Q: The target is a bacterial nucleoid-associated protein of the YbaB/EbfC family.

Target sequence: MTSLSQAKDLFRMQREAKKVRKLLKKIHVEAEAEGVKVVVNGEQEVVSIEIAEEVPRESIAPRLIDALNRALKKAQVVAAEQMQGVLGDMGLPTEEGMRGLGK

Starting binder: DDSSSESESKRARRFMMTIFKTAKFLKKLGFSDDDLLEKIVKALAKRYGGVDDPEAVKIVLEALKSNDEASFKIARYVLKVVFFVLNISQ

In silico complex, binder last:
Amino acid sequence: MTSLSQAKDLFRMQREAKKVRKLLKKIHVEAEAEGVKVVVNGEQEVVSIEIAEEVPRESIAPRLIDALNRALKKAQVVAAEQMQGVLGDMGLPTEEGMRGLGK
Amino acid sequence: DDSSSESESKRARRFMMTIFKTAKFLKKLGFSDDDLLEKIVKALAKRYGGVDDPEAVKIVLEALKSNDEASFKIARYVLKVVFFVLNISQ
């Protein structure tokens, strides 16, 4: 009986997580570093990269890396905010800021 | 905590997808030299788990060049193992 109830809750959580992932794919964030622009979605998937004609070849790597890192960081923040909102709406503990250490 | 093989698998998958998409767009823009890709792979590895292993980077680069499913599977497995080792060192 208890394990059946736990299985139903798990399936519901999987459905809600799927909805959140679908929403995150529609959210775009971007960053730019001196002519190199990166757009990613809330699932941290690269959507587009643009490199202006005047960017020297030697500058592409450092500018692209900078833009990628900043765009991915923005996407990570947006995803965390969206997930916290959904967990709160479902009555699950969010413990924002109190869950200490990352990996 | 150490259902961590699933967590490392997620990071490896995200890393490979990010690298694959970046390489795809660079190729479309006419930038596909190995030196550029290697710099990007190394930099993104730091973001996803601090992969500094030159052999792991090499395997990722070979997967991008081969562009086949078997090579991507090998690269993801190697990255999963590396991320697991980094995780248990804490």
């Amino acid at each position: 009986m208890t394990s059946l109830s736990q299985a139903k809750d798990l399936f519901r959580m999987q459905r809600e997580a799927k909805k959140v992932r679908k929403l995150l794919k529609k959210i775009h964030v971007e960053a730019e570093a001196e002519g190199v622009k990166v757009v990613v979605n809330g699932e941290q998937e690269v959507v587009s990269i643009e490199i202006a004609e005047e960017v020297p070849r030697e500058s592409i790597a450092p500018r692209l890396i900078d833009a990628l890192n900043r765009a991915l960081k923005k996407a990570q923040v947006v995803a965390a905010e969206q997930m916290q909102g959904v967990l709160g709406d479902m009555g699950l503990p969010t413990e924002e800021g109190m869950r200490g250490l990352g990996k | 905590d150490d259902s961590s093989s699933e967590s490392e698998s997620k990071r490896a998958r995200r890393f490979m997808m990010t690298i694959f998409k970046t390489a795809k767009f660079l190729k479309k823009l006419g930038f596909s030299d190995d030196d550029l890709l290697e710099k990007i792979v190394k930099a993104l590895a730091k973001r996803y788990g601090g992969v500094d292993d030159p052999e792991a980077v090499k395997i990722v680069l070979e997967a991008l060049k081969s562009n086949d499913e078997a090579s991507f599977k090998i690269a993801r497995y190697v990255l999963k193992v590396v991320f697991f080792v980094l995780n248990i060192s804490q």

A: All structures and effects on binding here are computed predictions, not measurements.

Q: What does K21E/A43K do? The binder's Lys21 rests on target Val46, and its Ala43 on target Ile65.

A: The pair is predicted to impair binding severely, leaving no reliable bound arrangement. New charges beside hydrophobic residues may be costly, but neither substitution can be singled out.

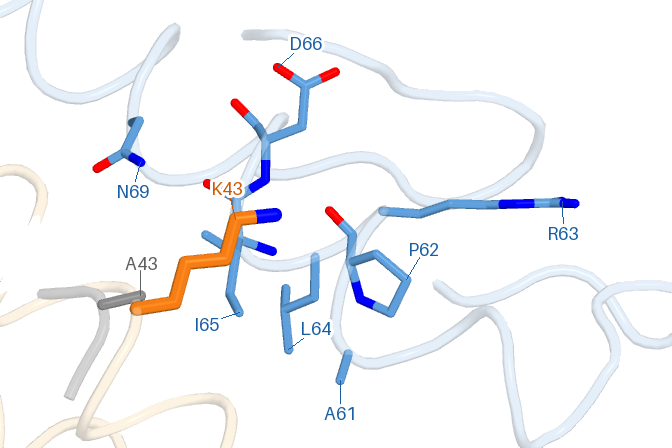
A43K overlaid on the earlier pose, with the old side chain gray, the new one orange, and target residues including Ala61 and Ile65 blue. In every panel, a dashed line is a polar contact in that particular model; some don't hold up in repeat predictions, and the text doesn't count them.

Q: And F31Y/K39Q? Binder Phe31 touches target Ile51 and Ile60, while binder Lys39 touches target Ala61.

A: This design is predicted to improve binding and becomes the current lead. Both positions keep their partners, and the tyrosine also reaches target Arg57. That extra packing may help, though the glutamine could contribute too.

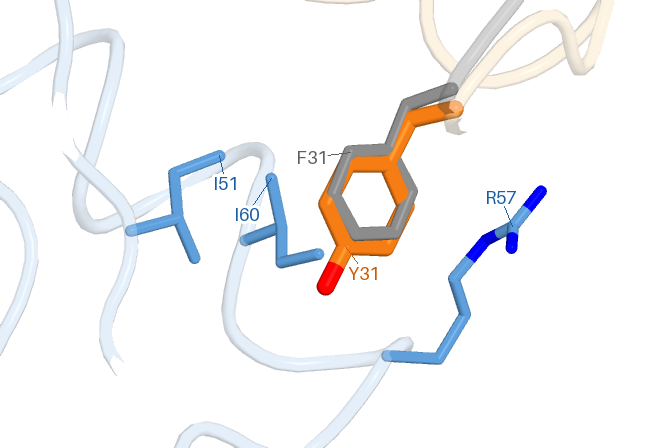
F31Y beside target Ile51, Arg57 and Ile60.

Q: What about K21L/R47I? Binder Lys21 meets target Val46; binder Arg47 lies against target Leu72 and hydrogen-bonds to Gln76 and the Asn69 backbone.

A: Together they are predicted to impair binding. Leucine touches target Glu45 and Val46, and isoleucine touches Asn69. The lost hydrogen bonds are one possible cause.

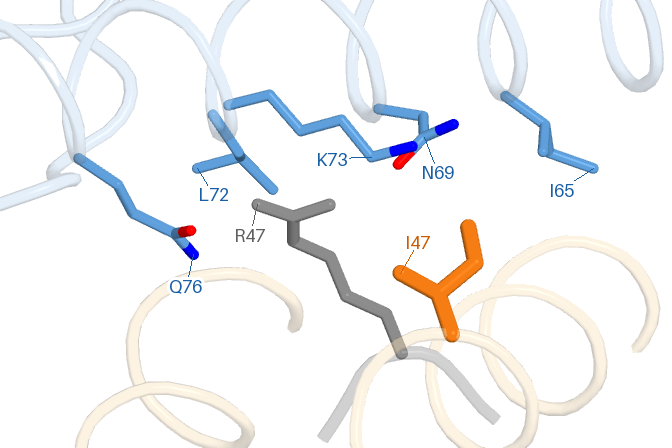
R47I near target Asn69, Leu72 and Gln76.

Q: How does T18V fare? Binder Thr18 only grazes target Gln44, Val46 and Leu72.

A: It is predicted to improve binding, so it joins the current lead. Valine settles against target Leu72. Replacing a hydroxyl with a methyl keeps the size while probably suiting this hydrophobic neighbor better.

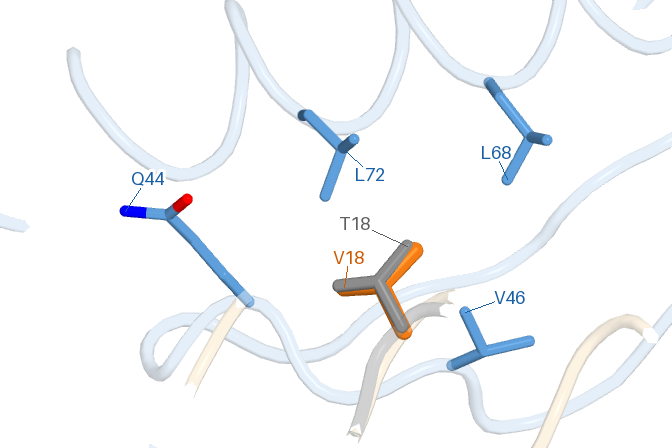
T18V among target Gln44, Val46, Leu68 and Leu72.

Q: What happens with F25L/L36S? Binder Phe25 covers the target strand from Val46 to Ile49, and binder Leu36 meets target Arg57, Ile60 and Ala61.

A: Binding is predicted to be greatly impaired, and the binder's placement becomes uncertain. Shrinking both side chains presumably removes too much hydrophobic packing.

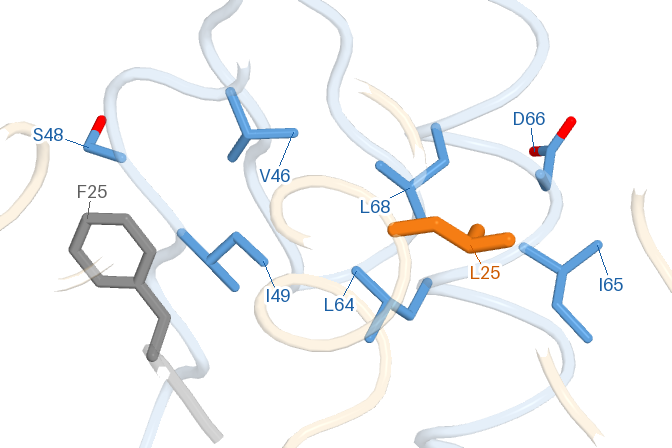
F25L overlaid on the earlier pose, near target Val46, Ser48 and Ile49.

Q: And R14H/I40T? Binder Arg14 leans on target Gln44, and binder Ile40 on target Leu64.

A: This is predicted to impair binding sharply. Histidine keeps its contact, but threonine only skims target Ala61, Leu64 and Ile65, and binder Val18 loses target Leu72. A polar group in this hydrophobic patch is the likelier culprit, though it is not tested alone.

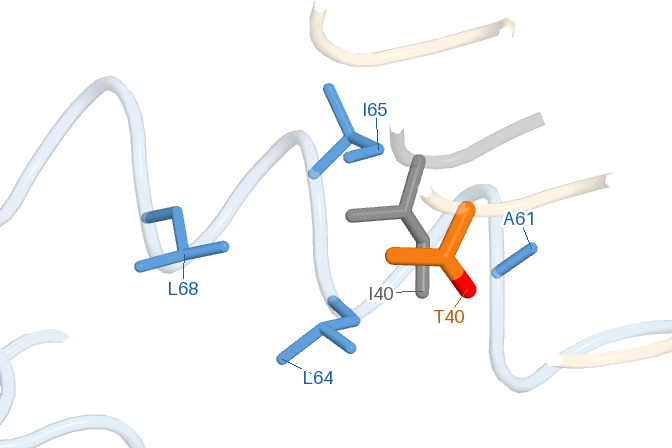
I40T facing target Ala61, Leu64, Ile65 and Leu68.

Q: What of V18P, where binder Val18 touches target Leu72?

A: Proline is predicted to impair binding severely, with no dependable complex emerging. Lacking a backbone amide hydrogen, it probably disrupts the binder's first helix.

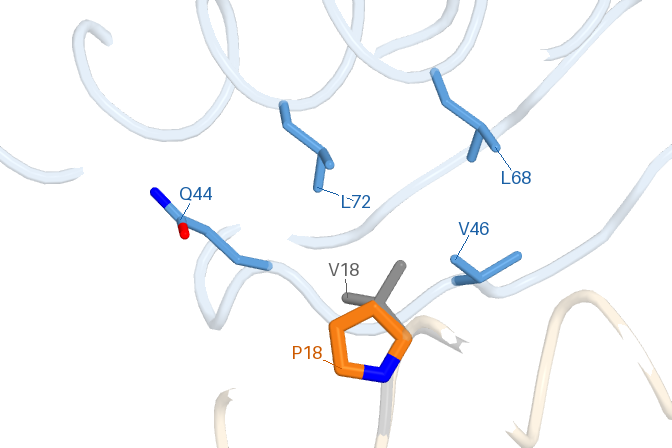
V18P near target Gln44, Val46, Leu68 and Leu72.

Q: Binder Tyr48 hydrogen-bonds to target Gln44. What does Y48L do?

A: The substitution is predicted to impair binding. Leucine reaches target Leu72 but cannot make that hydrogen bond, and binder Arg47 loses target Leu72 and Gln76. The new packing apparently fails to compensate.

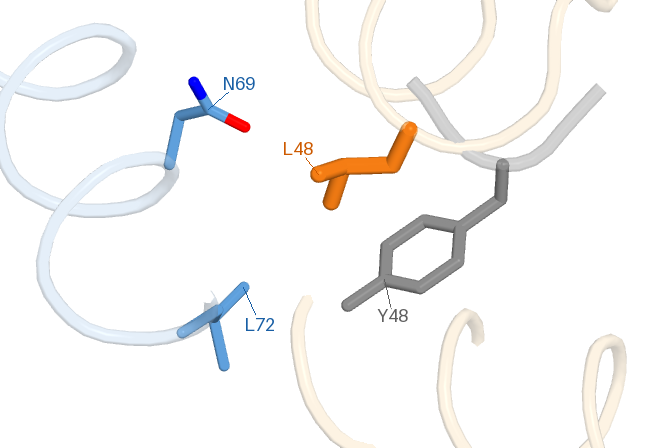
Y48L near target Asn69 and Leu72, with the old binder overlaid on the new pose.

Q: How about I40V/A43M? In the binder's second helix, Ile40 meets target Leu64 and Ala43 meets target Ile65.

A: The combination is predicted to impair binding. Valine touches target Ala61 and Leu64, and methionine spans Ala61, Pro62 and Ile65. Binder Arg47 again loses target Leu72 and Gln76, suggesting that the helix sits differently.

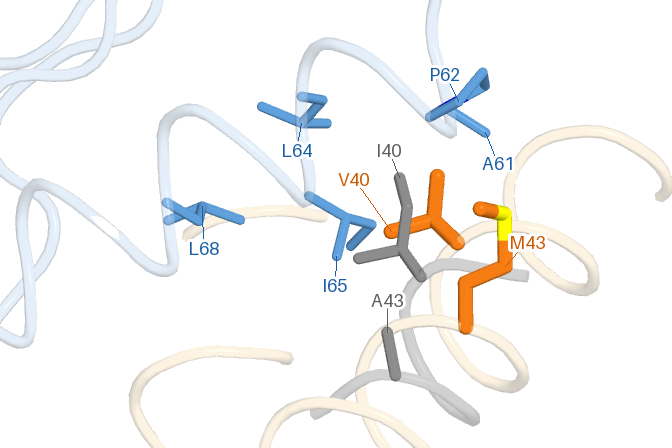
I40V/A43M against target Ala61, Pro62, Leu64 and Ile65.

Q: And F25Y/R47K? Binder Phe25 lies along the target strand, while binder Arg47 hydrogen-bonds to target Asn69 and Gln76 and touches Leu72.

A: Relative to the current lead, this is predicted to impair binding. Tyrosine keeps the strand contacts and adds a hydrogen bond to the target's Val47 backbone, but lysine scarcely reaches Asn69. Binder Lys10 also comes near target Arg21, so repulsion may compound the lost bonds.

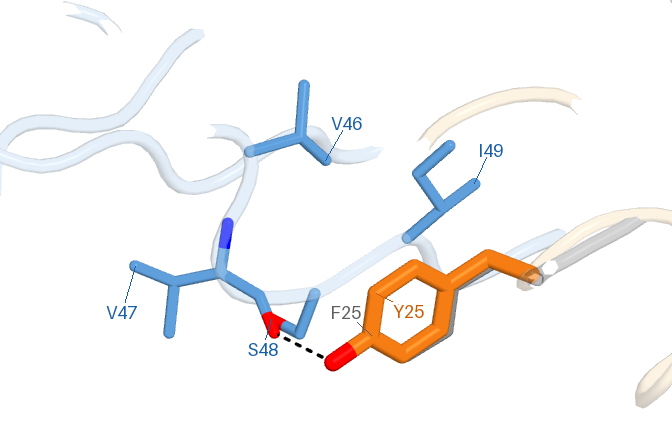
F25Y along target Val46, Val47, Ser48 and Ile49.

Q: What if F25K replaces that same ring on the strand?

A: It is predicted to impair binding greatly. Lysine hydrogen-bonds to the target's Val47 backbone but packs only against Ile49. One bond seems a poor trade for a broad aromatic face.

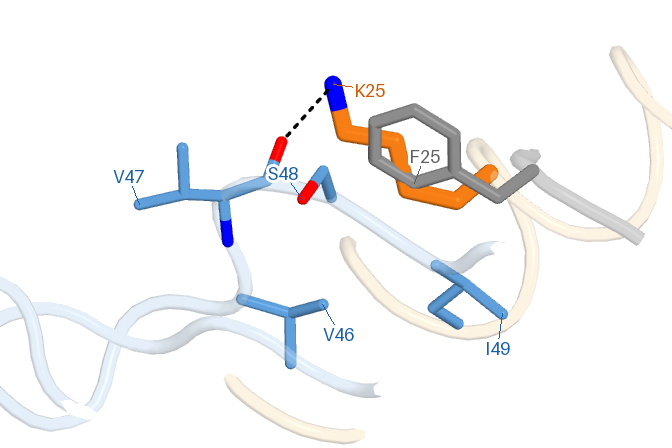
F25K along target Val46, Val47, Ser48 and Ile49.

Q: What comes of V18M/L36E? Binder Val18 touches target Leu72, and binder Leu36 touches target Arg57, Ile60 and Ala61.

A: Binding is predicted to be severely impaired, with no trustworthy placement of the binder. Methionine may crowd its site, or glutamate may bury a charge; their effects cannot be separated.

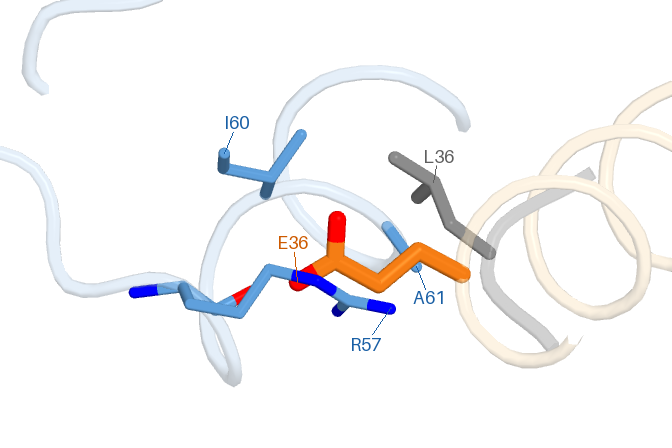
L36E overlaid on the earlier pose, beside target Arg57, Ile60 and Ala61.

Q: And D33W/R47L? Asp33, in a binder loop, forms a salt bridge with target Arg57; binder Arg47 engages target Asn69, Leu72 and Gln76.

A: These are predicted to impair binding heavily, and the complex is too uncertain to inspect. Neither replacement can reproduce the old polar interactions, which may explain the loss.

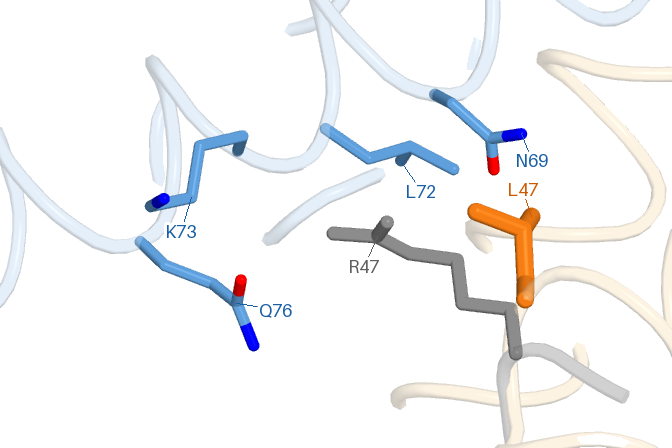
R47L overlaid on the earlier pose, near target Asn69, Leu72 and Gln76.

Q: What does R47S do, given the same arginine contacts?

A: It is predicted to leave binding about unchanged, and the current lead keeps arginine. Serine still hydrogen-bonds to target Asn69, while binder Tyr48 picks up target Leu72. The bond to target Gln76 therefore looks dispensable here.

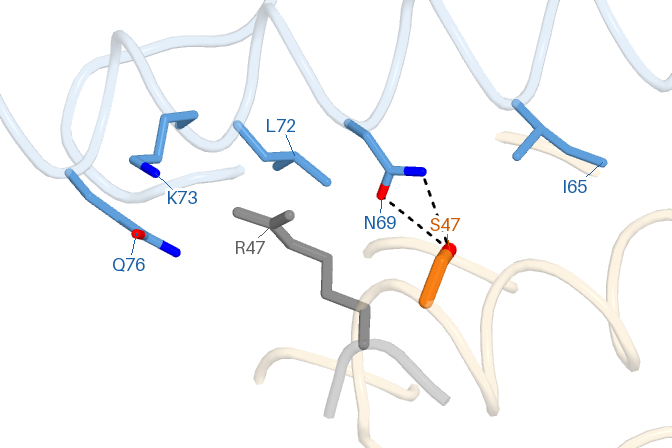
R47S near target Asn69, Leu72 and Gln76.

Q: How does A43M fare alone, where binder Ala43 faces target Ile65?

A: On its own it is predicted to impair binding. Methionine adds target Ala61 and Pro62 as partners, but more contact need not mean a better fit. Alanine may let the helices sit closer.

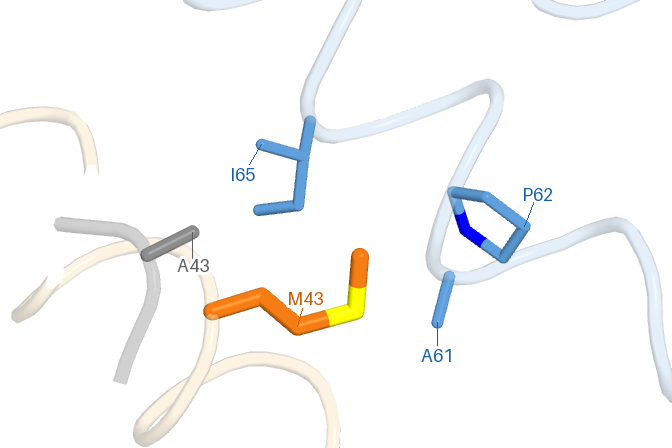
A43M against target Ala61, Pro62 and Ile65.

Q: And K21Y, at the binder lysine resting on target Val46?

A: Tyrosine is predicted to impair binding. It touches the same valine, so the contacts offer no explanation.

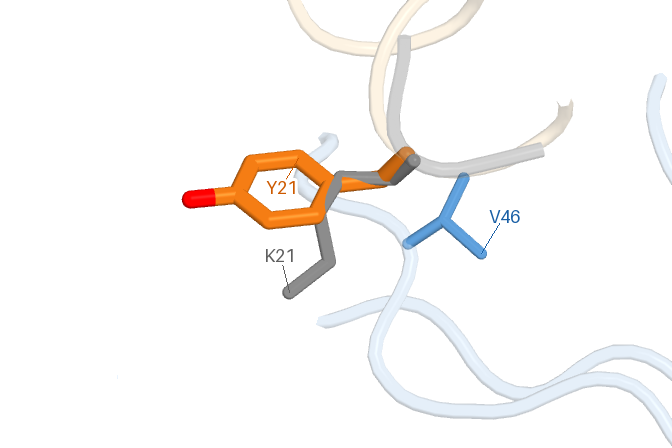
K21Y beside target Val46.

Q: In the current lead, binder Leu44 just brushes target Leu72. What about L44F?

A: The larger residue is predicted to impair binding. It reaches target Ile65, Leu68 and Leu72, but binder Arg47 loses target Leu72 and Gln76. The ring may gain its contacts by disturbing the surrounding fit.

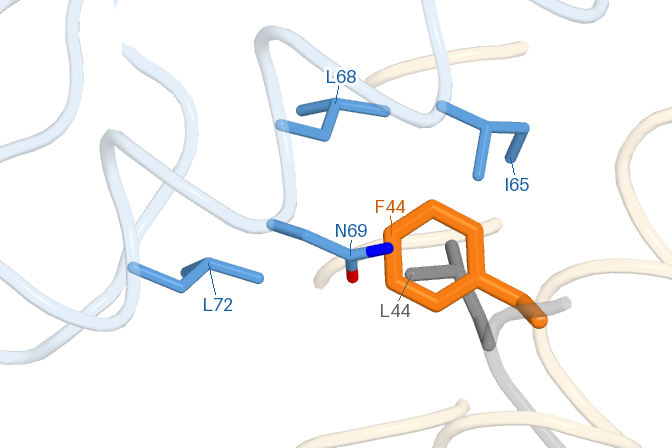
L44F among target Ile65, Leu68, Asn69 and Leu72.

Q: What about R47Q, replacing the binder arginine that engages target Asn69, Leu72 and Gln76?

A: Glutamine is predicted to impair binding. It hardly reaches target Asn69, although binder Tyr48 takes up target Leu72 as it does with serine. That comparison suggests the hydrogen bond to Asn69 matters.

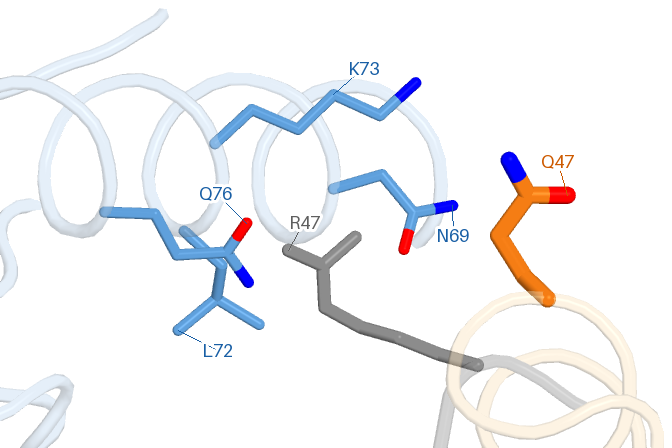
R47Q near target Asn69, Leu72 and Gln76.

Q: And T22V/V78Q? Binder Thr22 touches target Ile49, while Val78, in the binder's fourth helix, has no consistent target contact.

A: The pair is predicted to improve binding and enters the current lead. Binder Val22 keeps target Ile49 and adds Leu68, which binder Val18 now also reaches. Binder Gln78 has no regular partner either, so better hydrophobic packing is the likelier reason, though neither substitution is isolated.

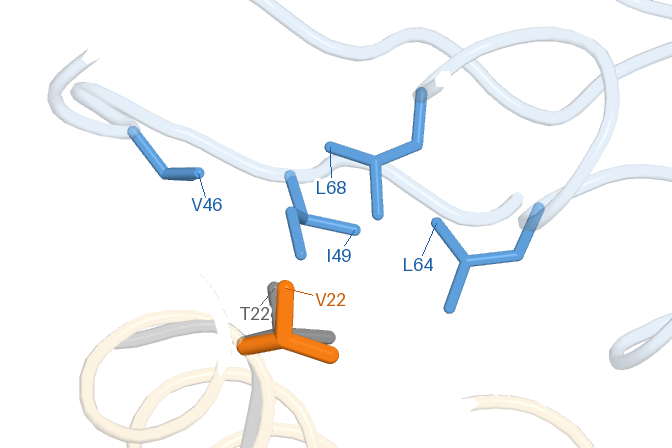
T22V among target Val46, Ile49, Leu64 and Leu68.

Q: Which design is best overall?

A: The one carrying T18V/T22V/F31Y/K39Q/V78Q, which together are predicted to improve binding greatly over the start, with a confidently modelled interface.

Final binder: DDSSSESESKRARRFMMVIFKVAKFLKKLGYSDDDLLEQIVKALAKRYGGVDDPEAVKIVLEALKSNDEASFKIARYQLKVVFFVLNISQ

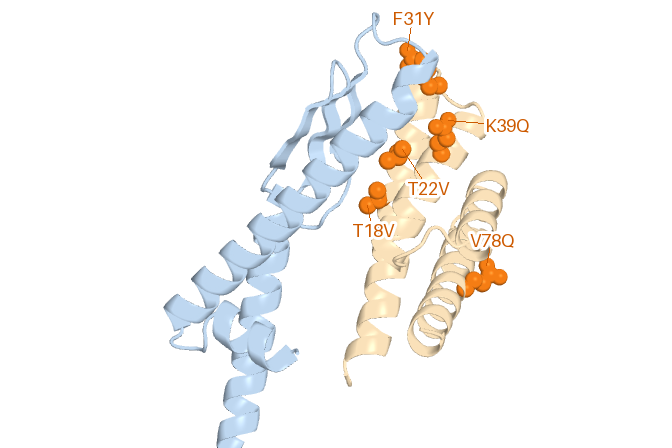
The final complex, with the target pale blue, the binder pale orange and substituted side chains as orange spheres.

Q: What does this target want from a binder?

A: The predictions favor a closely fitted hydrophobic face with polar edges. On the binder's first helix, that means valines at 18 and 22 against target Ile49, Leu68 and Leu72, phenylalanine at 25 across the target strand, and lysine retained at 21. On its second helix, Leu36, Ile40, a small Ala43 and Leu44 follow the target helix from Arg57 to Leu68.

At the edges, they favor binder Tyr31 and Asp33 beside target Arg57, tyrosine at binder position 48, and a side chain at 47 that hydrogen-bonds to target Asn69. They disfavor proline at binder position 18, extra bulk at 43 or 44, and designs that put charged or small polar residues at 25, 36 or 40.